The target is the regulatory protein RecX from Pseudomonadota, possibly a single domain of it: MRRTNELPEVQPMTPAGMGHEMMLQGGSQRRNADDHQQFAEYVRAHAADLPFLSQEEERQLIRAGVARFTIDFDEARWLAVGILHDNQVALERHLDRRLEGVLHRYSKTGRRRKISRKEFNDAVAIYRNWARNGISEQDVKIKTKRMIEENDWRVGRSRWIQSKRWYNKIPD

The starting minibinder has 78 residues: EEEEEEEEEVTPEMVRQILRGLRVYFNFRRAVDGDLEFDAPPAHSLLEELARDYTSDPAAVRRLASATLPLALREFGQ

In silico complex, binder last:
Amino acid sequence: MRRTNELPEVQPMTPAGMGHEMMLQGGSQRRNADDHQQFAEYVRAHAADLPFLSQEEERQLIRAGVARFTIDFDEARWLAVGILHDNQVALERHLDRRLEGVLHRYSKTGRRRKISRKEFNDAVAIYRNWARNGISEQDVKIKTKRMIEENDWRVGRSRWIQSKRWYNKIPD
Amino acid sequence: EEEEEEEEEVTPEMVRQILRGLRVYFNFRRAVDGDLEFDAPPAHSLLEELARDYTSDPAAVRRLASATLPLALREFGQ
Repeated sequence: MRRTNELPEVQPMTPAGMGHEMMLQGGSQRRNADDHQQFAEYVRAHAADLPFLSQEEERQLIRAGVARFTIDFDEARWLAVGILHDNQVALERHLDRRLEGVLHRYSKTGRRRKISRKEFNDAVAIYRNWARNGISEQDVKIKTKRMIEENDWRVGRSRWIQSKRWYNKIPD
Repeated sequence: EEEEEEEEEVTPEMVRQILRGLRVYFNFRRAVDGDLEFDAPPAHSLLEELARDYTSDPAAVRRLASATLPLALREFGQ
């Protein structure tokens, strides 16, 4: 039994950078920096001047990174997030998670465990501010109502007329 | 259930995935923009943005970013 350097190898899932080649060539999954640069230019051209990028638009960018520039999916997502962050573009995907956190807190606050009309309107206003008005008030209301329904949170009645008409008239 | 709830735990796996994403981005930026220095304010903001892939809890976002920052400074920093 001779010298050995056997370290238990963590799973070699990413030969990022350079690495070691111990394997046969891995094919083309990790192309080259030109593909990353071309994708970055694509992202900047299509999205860097927007205040807000929808999830569908984000998916389209990532799909382009994979299909047109042959970039791994996770790498395309991480590159896009970094580029858009540097250009101050708000991502709907991230803002929706922040909104969910705000609404969750409202649903637990106090003894009523209901989201009031004021809290709903405050959440809508906060979201629009995060998105720098890149999404309409009505669309944020629809999103907020859908999120409340998907989480089975409850809403309160209007303070003035004791009804939920203010909520029910928002389109699904 | 009443009150024991919801603080999302920061795990080492999450930290490792955030570091991997940051590495992809910084390697790209260094290749394109040359001498890009890692400094705390922009890096902390990007770490928080990457952390939002893993949690919607604002406190957990900050804890992930804070747990990851020293490791990021060691790998990419000055």

The site is largely helical. The binder's first helix lays Val24, Tyr25 and Phe28 across a mostly nonpolar target patch that includes Ala40, Trp78, Leu79, Gly82 and Ile83, with Asp86 at its edge. The second helix follows a more basic stretch of the target, formed by His85, Arg93, His94, Arg97 and Arg98. Nothing here was measured: structures and binding effects alike are computational predictions. Each candidate is compared with the parent, the best design so far, and all substitutions are in the binder.

L50M is predicted to be neutral. Leu50, in the second helix, touches the target's Val81, whereas methionine reaches its Trp78, which the binder's Arg20 no longer meets. One nonpolar contact replaces another, and the parent stays.

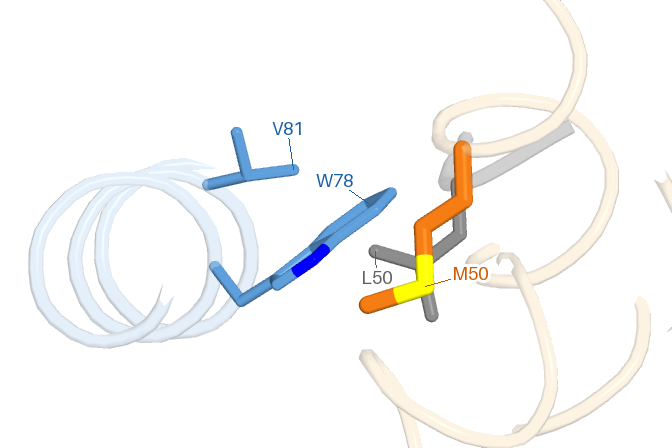
L50M near target Trp78 and Val81, with the old side chain gray, the new one orange and target residues blue. These views use one predicted model apiece and draw its polar contacts as dashes; some don't hold up in repeat predictions, and the text doesn't count them.

Together, L46G, E49D and D53N are predicted to impair binding severely, and the candidate cannot be placed reliably. In the parent, Leu46 rests on target His85, Glu49 hydrogen-bonds to target His94, and Asp53 forms salt bridges with target Arg77 and Arg93. The substitutions remove a side chain, shorten another and erase a charge, so any could be responsible.

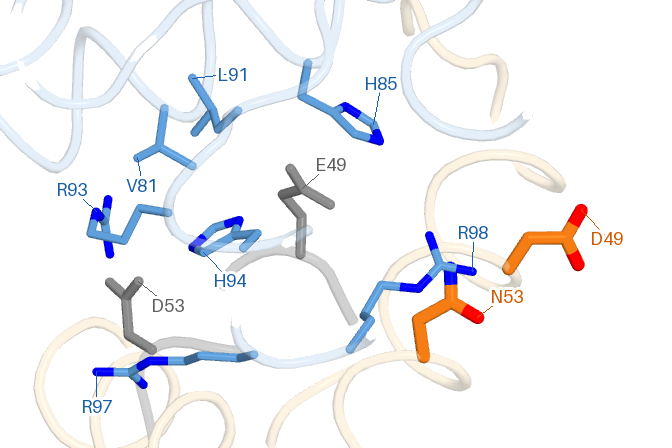
D53N and E49D, laid onto the parent's pose, with target His85, Arg93, His94, Arg97 and Arg98.

E6R leaves predicted binding essentially unchanged. Position 6 lies in the binder's acidic N-terminal tail, where neither glutamate nor arginine holds a steady contact with the target.

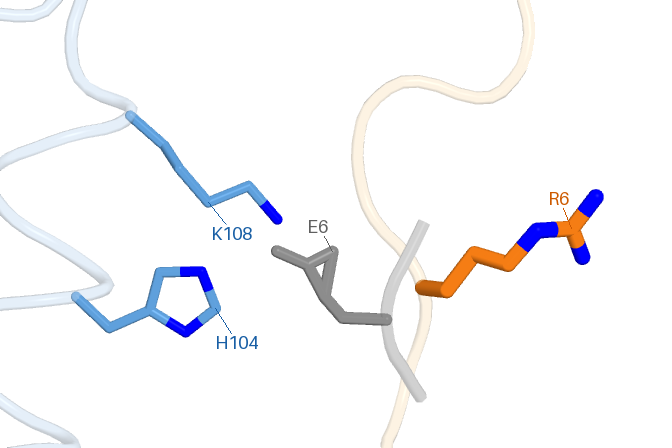
E6R with target His104 and Lys108.

Y25M is predicted to be deleterious. The parent's Tyr25 covers target Gly82 and Ile83 and hydrogen-bonds to target Asp86. Methionine has neither the flat ring nor the hydroxyl, which may explain the loss, though its pose is too uncertain to tell which matters more.

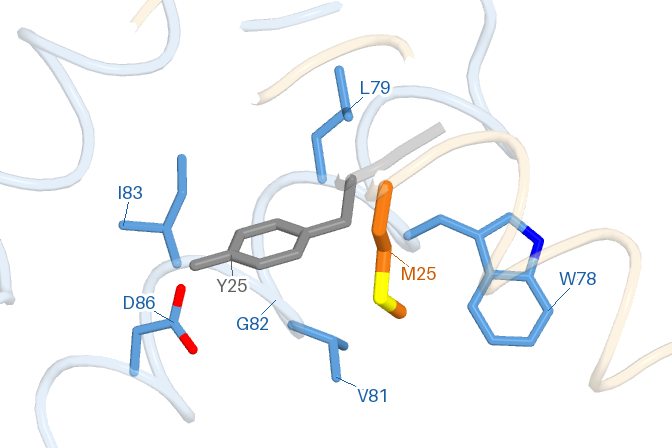
Y25M with target Trp78, Leu79, Gly82, Ile83 and Asp86.

Combining E2G, E5F and L46Q gives a large predicted loss and no dependable pose. In the parent's tail, Glu2 has no stable partner and Glu5 only grazes target Lys108. Suspicion therefore falls on placing polar glutamine where Leu46 meets target His85, but that change is not isolated.

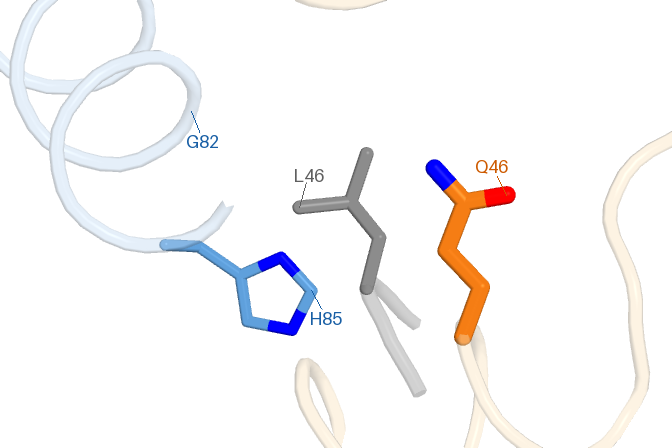
L46Q with target Gly82 and His85.

R52L is predicted to improve binding greatly and becomes the parent. Arg52, in the second helix, lies against target His94 and Arg98, bringing like charges together. Leucine keeps those contacts and the backbone hydrogen bond to target Arg97, and also nestles against that residue. The likely benefit is nonpolar packing without the repulsion.

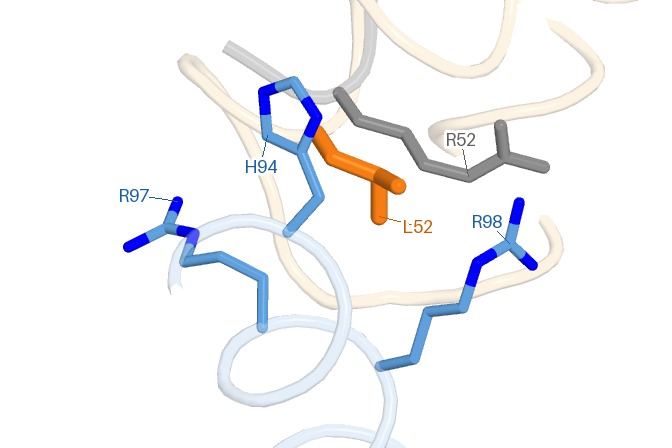
R52L with target His94, Arg97 and Arg98.

The candidate carrying V24F, A31R and L52Y is expected to be a stronger binder, and all three pass into the new parent. Phe24 keeps valine's contacts with target Glu75, Trp78 and Leu79 and extends to His36. Arg31 settles against target Ala33, which alanine only brushed. Tyr52 retains leucine's packing but loses the backbone hydrogen bond to target Arg97. This comparison alone cannot divide the credit.

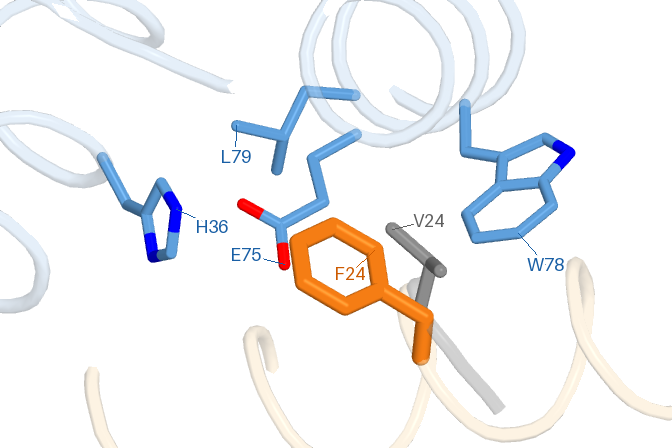
V24F with target His36, Glu75, Trp78 and Leu79.

Reverting with R31A is predicted to impair binding. Position 31 loses its hold on target Ala33, and the binder's Phe28 leaves target Gln37. New contacts elsewhere, including a salt bridge from binder Asp33 to target Arg44, do not compensate. Arg31 stays, probably useful for its reach, since it forms no salt bridge.

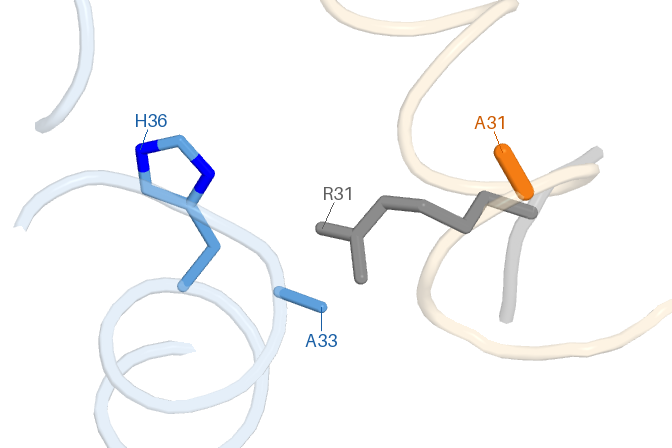
R31A with target Ala33 and His36.

The reversion Y52L brings a predicted gain and becomes the parent. Leucine touches the same target residues as tyrosine, but its backbone hydrogen bond to Arg97 returns, as does the bond from binder Asp53 to target His94. The smaller side chain seems to seat the helix better, suggesting that the three-part candidate gained despite its tyrosine.

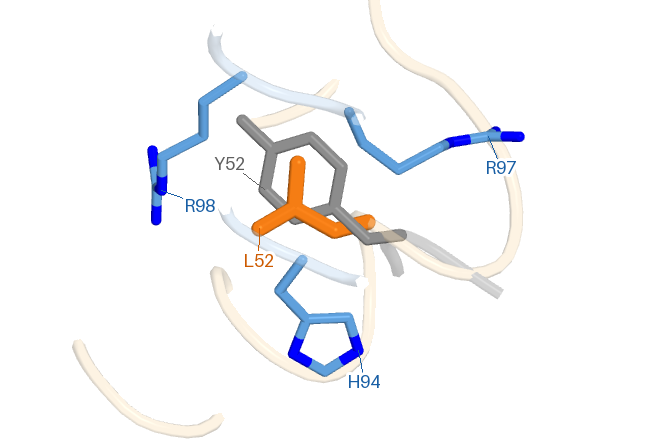
Y52L with target His94, Arg97 and Arg98.

L52D is predicted to be strongly deleterious. Aspartate forms salt bridges with target Arg93 and Arg97, but gives up leucine's packing on His94 and Arg98. The pose shifts, binder Ser56 leaves target Arg97 and Glu100, and binder Asp53 loses its bond to target His94. Basic as these surroundings are, charge pairing apparently cannot replace a compact nonpolar side chain.

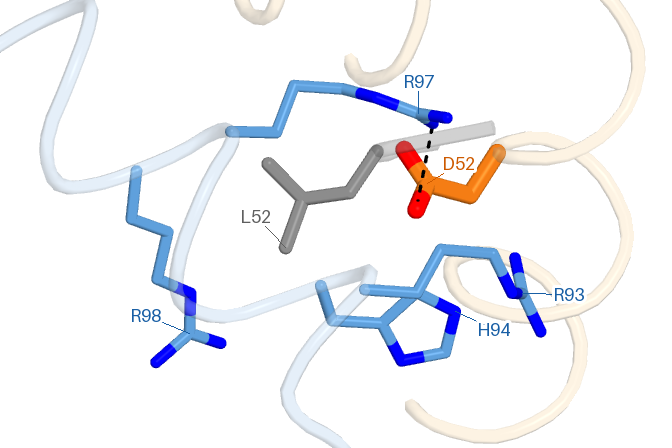
L52D with target Arg93, His94, Arg97 and Arg98.

With E1I, F28L and E48A, the design is expected to be a much weaker binder. Position 1 is unengaged either way, and alanine removes only Glu48's faint touch on target Arg98. Leu28 abandons phenylalanine's contacts with target Gln37 and Ala40 and meets Glu75 instead. The binder shifts, and its Phe24 slips off target His36 and Leu79. Losing the ring at 28 is the likeliest cause, though it is not tested alone.

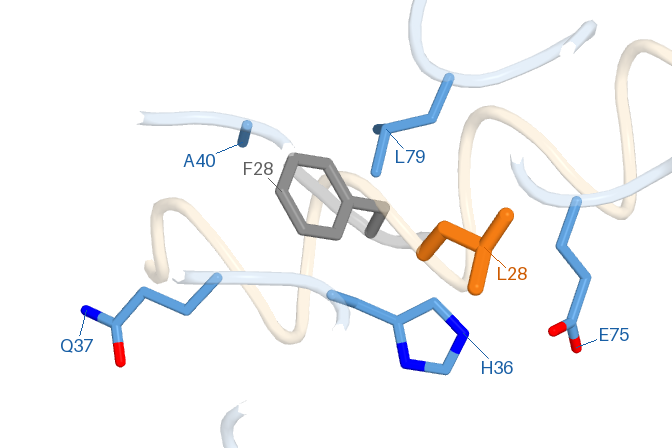
F28L with target His36, Gln37, Ala40, Glu75 and Leu79.

R20A, E48A and D53E are jointly predicted to be neutral. Ala20 still touches target Trp78, and Ala48 again gives up a marginal contact. Glu53 preserves aspartate's salt bridge to target Arg93 and hydrogen bond to His94 while also reaching Arg77. Either acid seems acceptable, and the parent is kept.

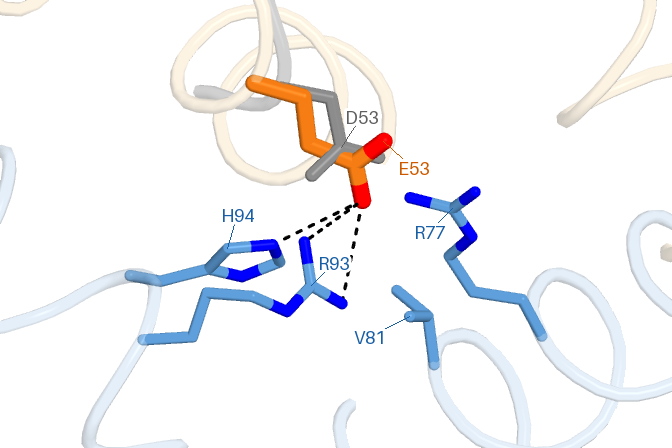
D53E with target Arg77, Val81, Arg93 and His94.

G21A, P42A and E49R together yield neither a predicted gain nor a loss. Ala21 meets target Trp78 more fully than glycine, while position 42 still only skims target His85. Arg49 trades glutamate's hydrogen bonds to target His94 and salt bridge to Arg98 for packing on His85 and His94 and hydrogen bonds to His85 and the Val89 backbone.

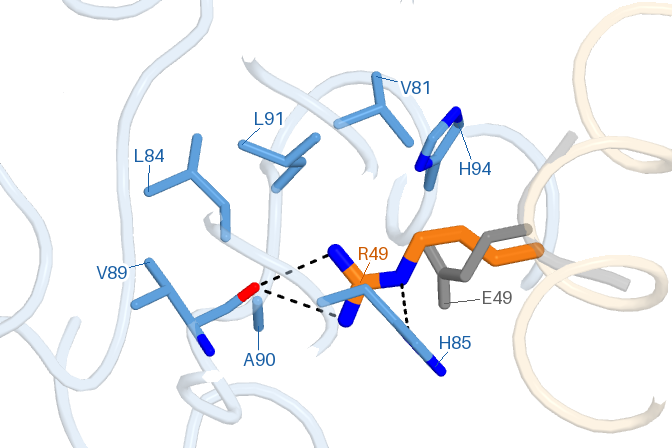
E49R in the combined candidate, with target His85, Val89 and His94.

E49R alone is also predicted to be neutral. Arginine again lies along target His85 and His94 and bonds to the Val89 backbone, apparently offsetting glutamate's lost interactions. The parent keeps Glu49.

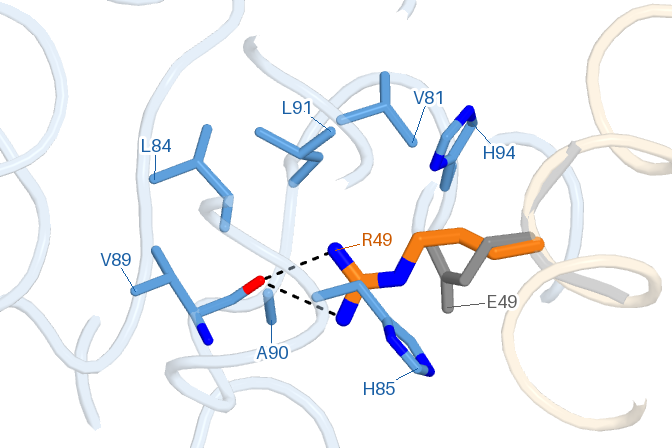
E49R alone, with target His85, Val89 and His94.

E3D has no appreciable predicted effect. Glu3 makes only glancing contact with target Arg113, and the shorter aspartate has no steady partner, so little is at stake.

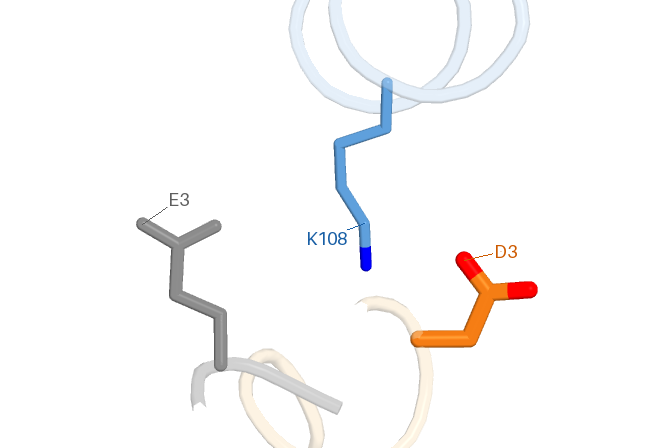
E3D near target Lys108, with the parent laid onto the new pose.

D33Q is predicted to be neutral. In the binder's first helix, Gln33 gains a hydrogen bond to target Arg44 where aspartate had no stable contact, while Phe28 loses target Gln37. The changes may cancel, and the parent stands.

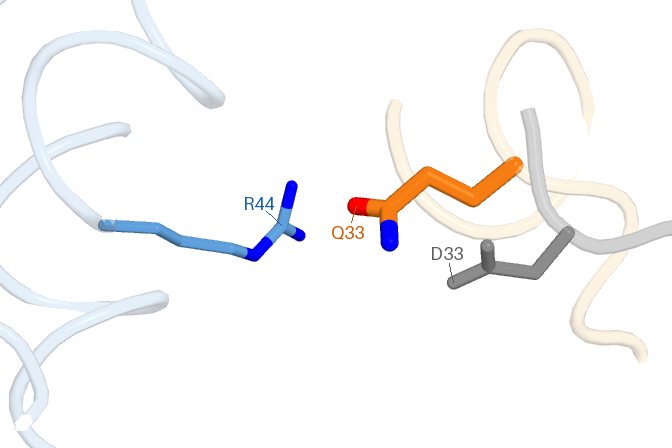
D33Q with target Arg44.

The best design carries V24F, A31R and R52L, has a confidently modelled interface, and is expected to be a much stronger binder than the start: EEEEEEEEEVTPEMVRQILRGLRFYFNFRRRVDGDLEFDAPPAHSLLEELALDYTSDPAAVRRLASATLPLALREFGQ

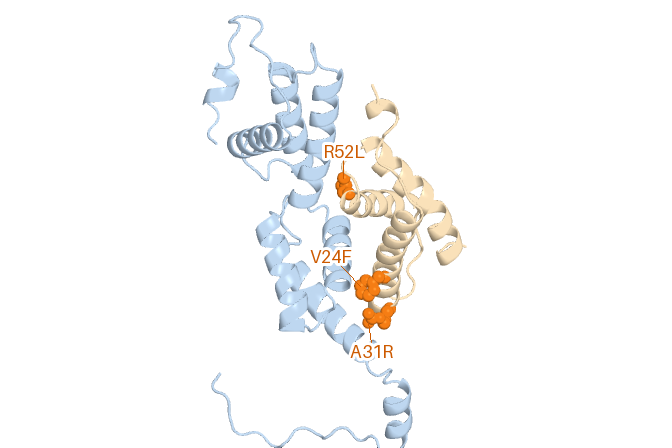
The final complex, target pale blue and binder pale orange, with side chains that differ from the start as orange spheres.

On the binder's first helix, the predictions favor aromatic residues over the target's nonpolar patch. Tyr25 supplies a ring for target Gly82 and Ile83 and a hydroxyl for Asp86. Phe24 and Phe28 cover the surface around target His36 and Leu79, although their support comes only from combined substitutions. The long Arg31, reaching target Ala33, is preferred to alanine.

On the second helix, the clearest predicted preference is for leucine at 52, against target His94, Arg97 and Arg98. Beside it, the predictions support keeping an acid at 53 for target Arg93 and, more tentatively, Leu46 for target His85. Position 49 accepts glutamate or arginine, position 50 accepted methionine in the starting design, and the tail contributes little.

The predictions argue against arginine, aspartate or bulky tyrosine at 52 and methionine at 25, and suggest caution about shrinking Phe28 or replacing Leu46. Even on this target's basic stretch, an added salt bridge is not expected to repay the loss of well-fitted nonpolar packing.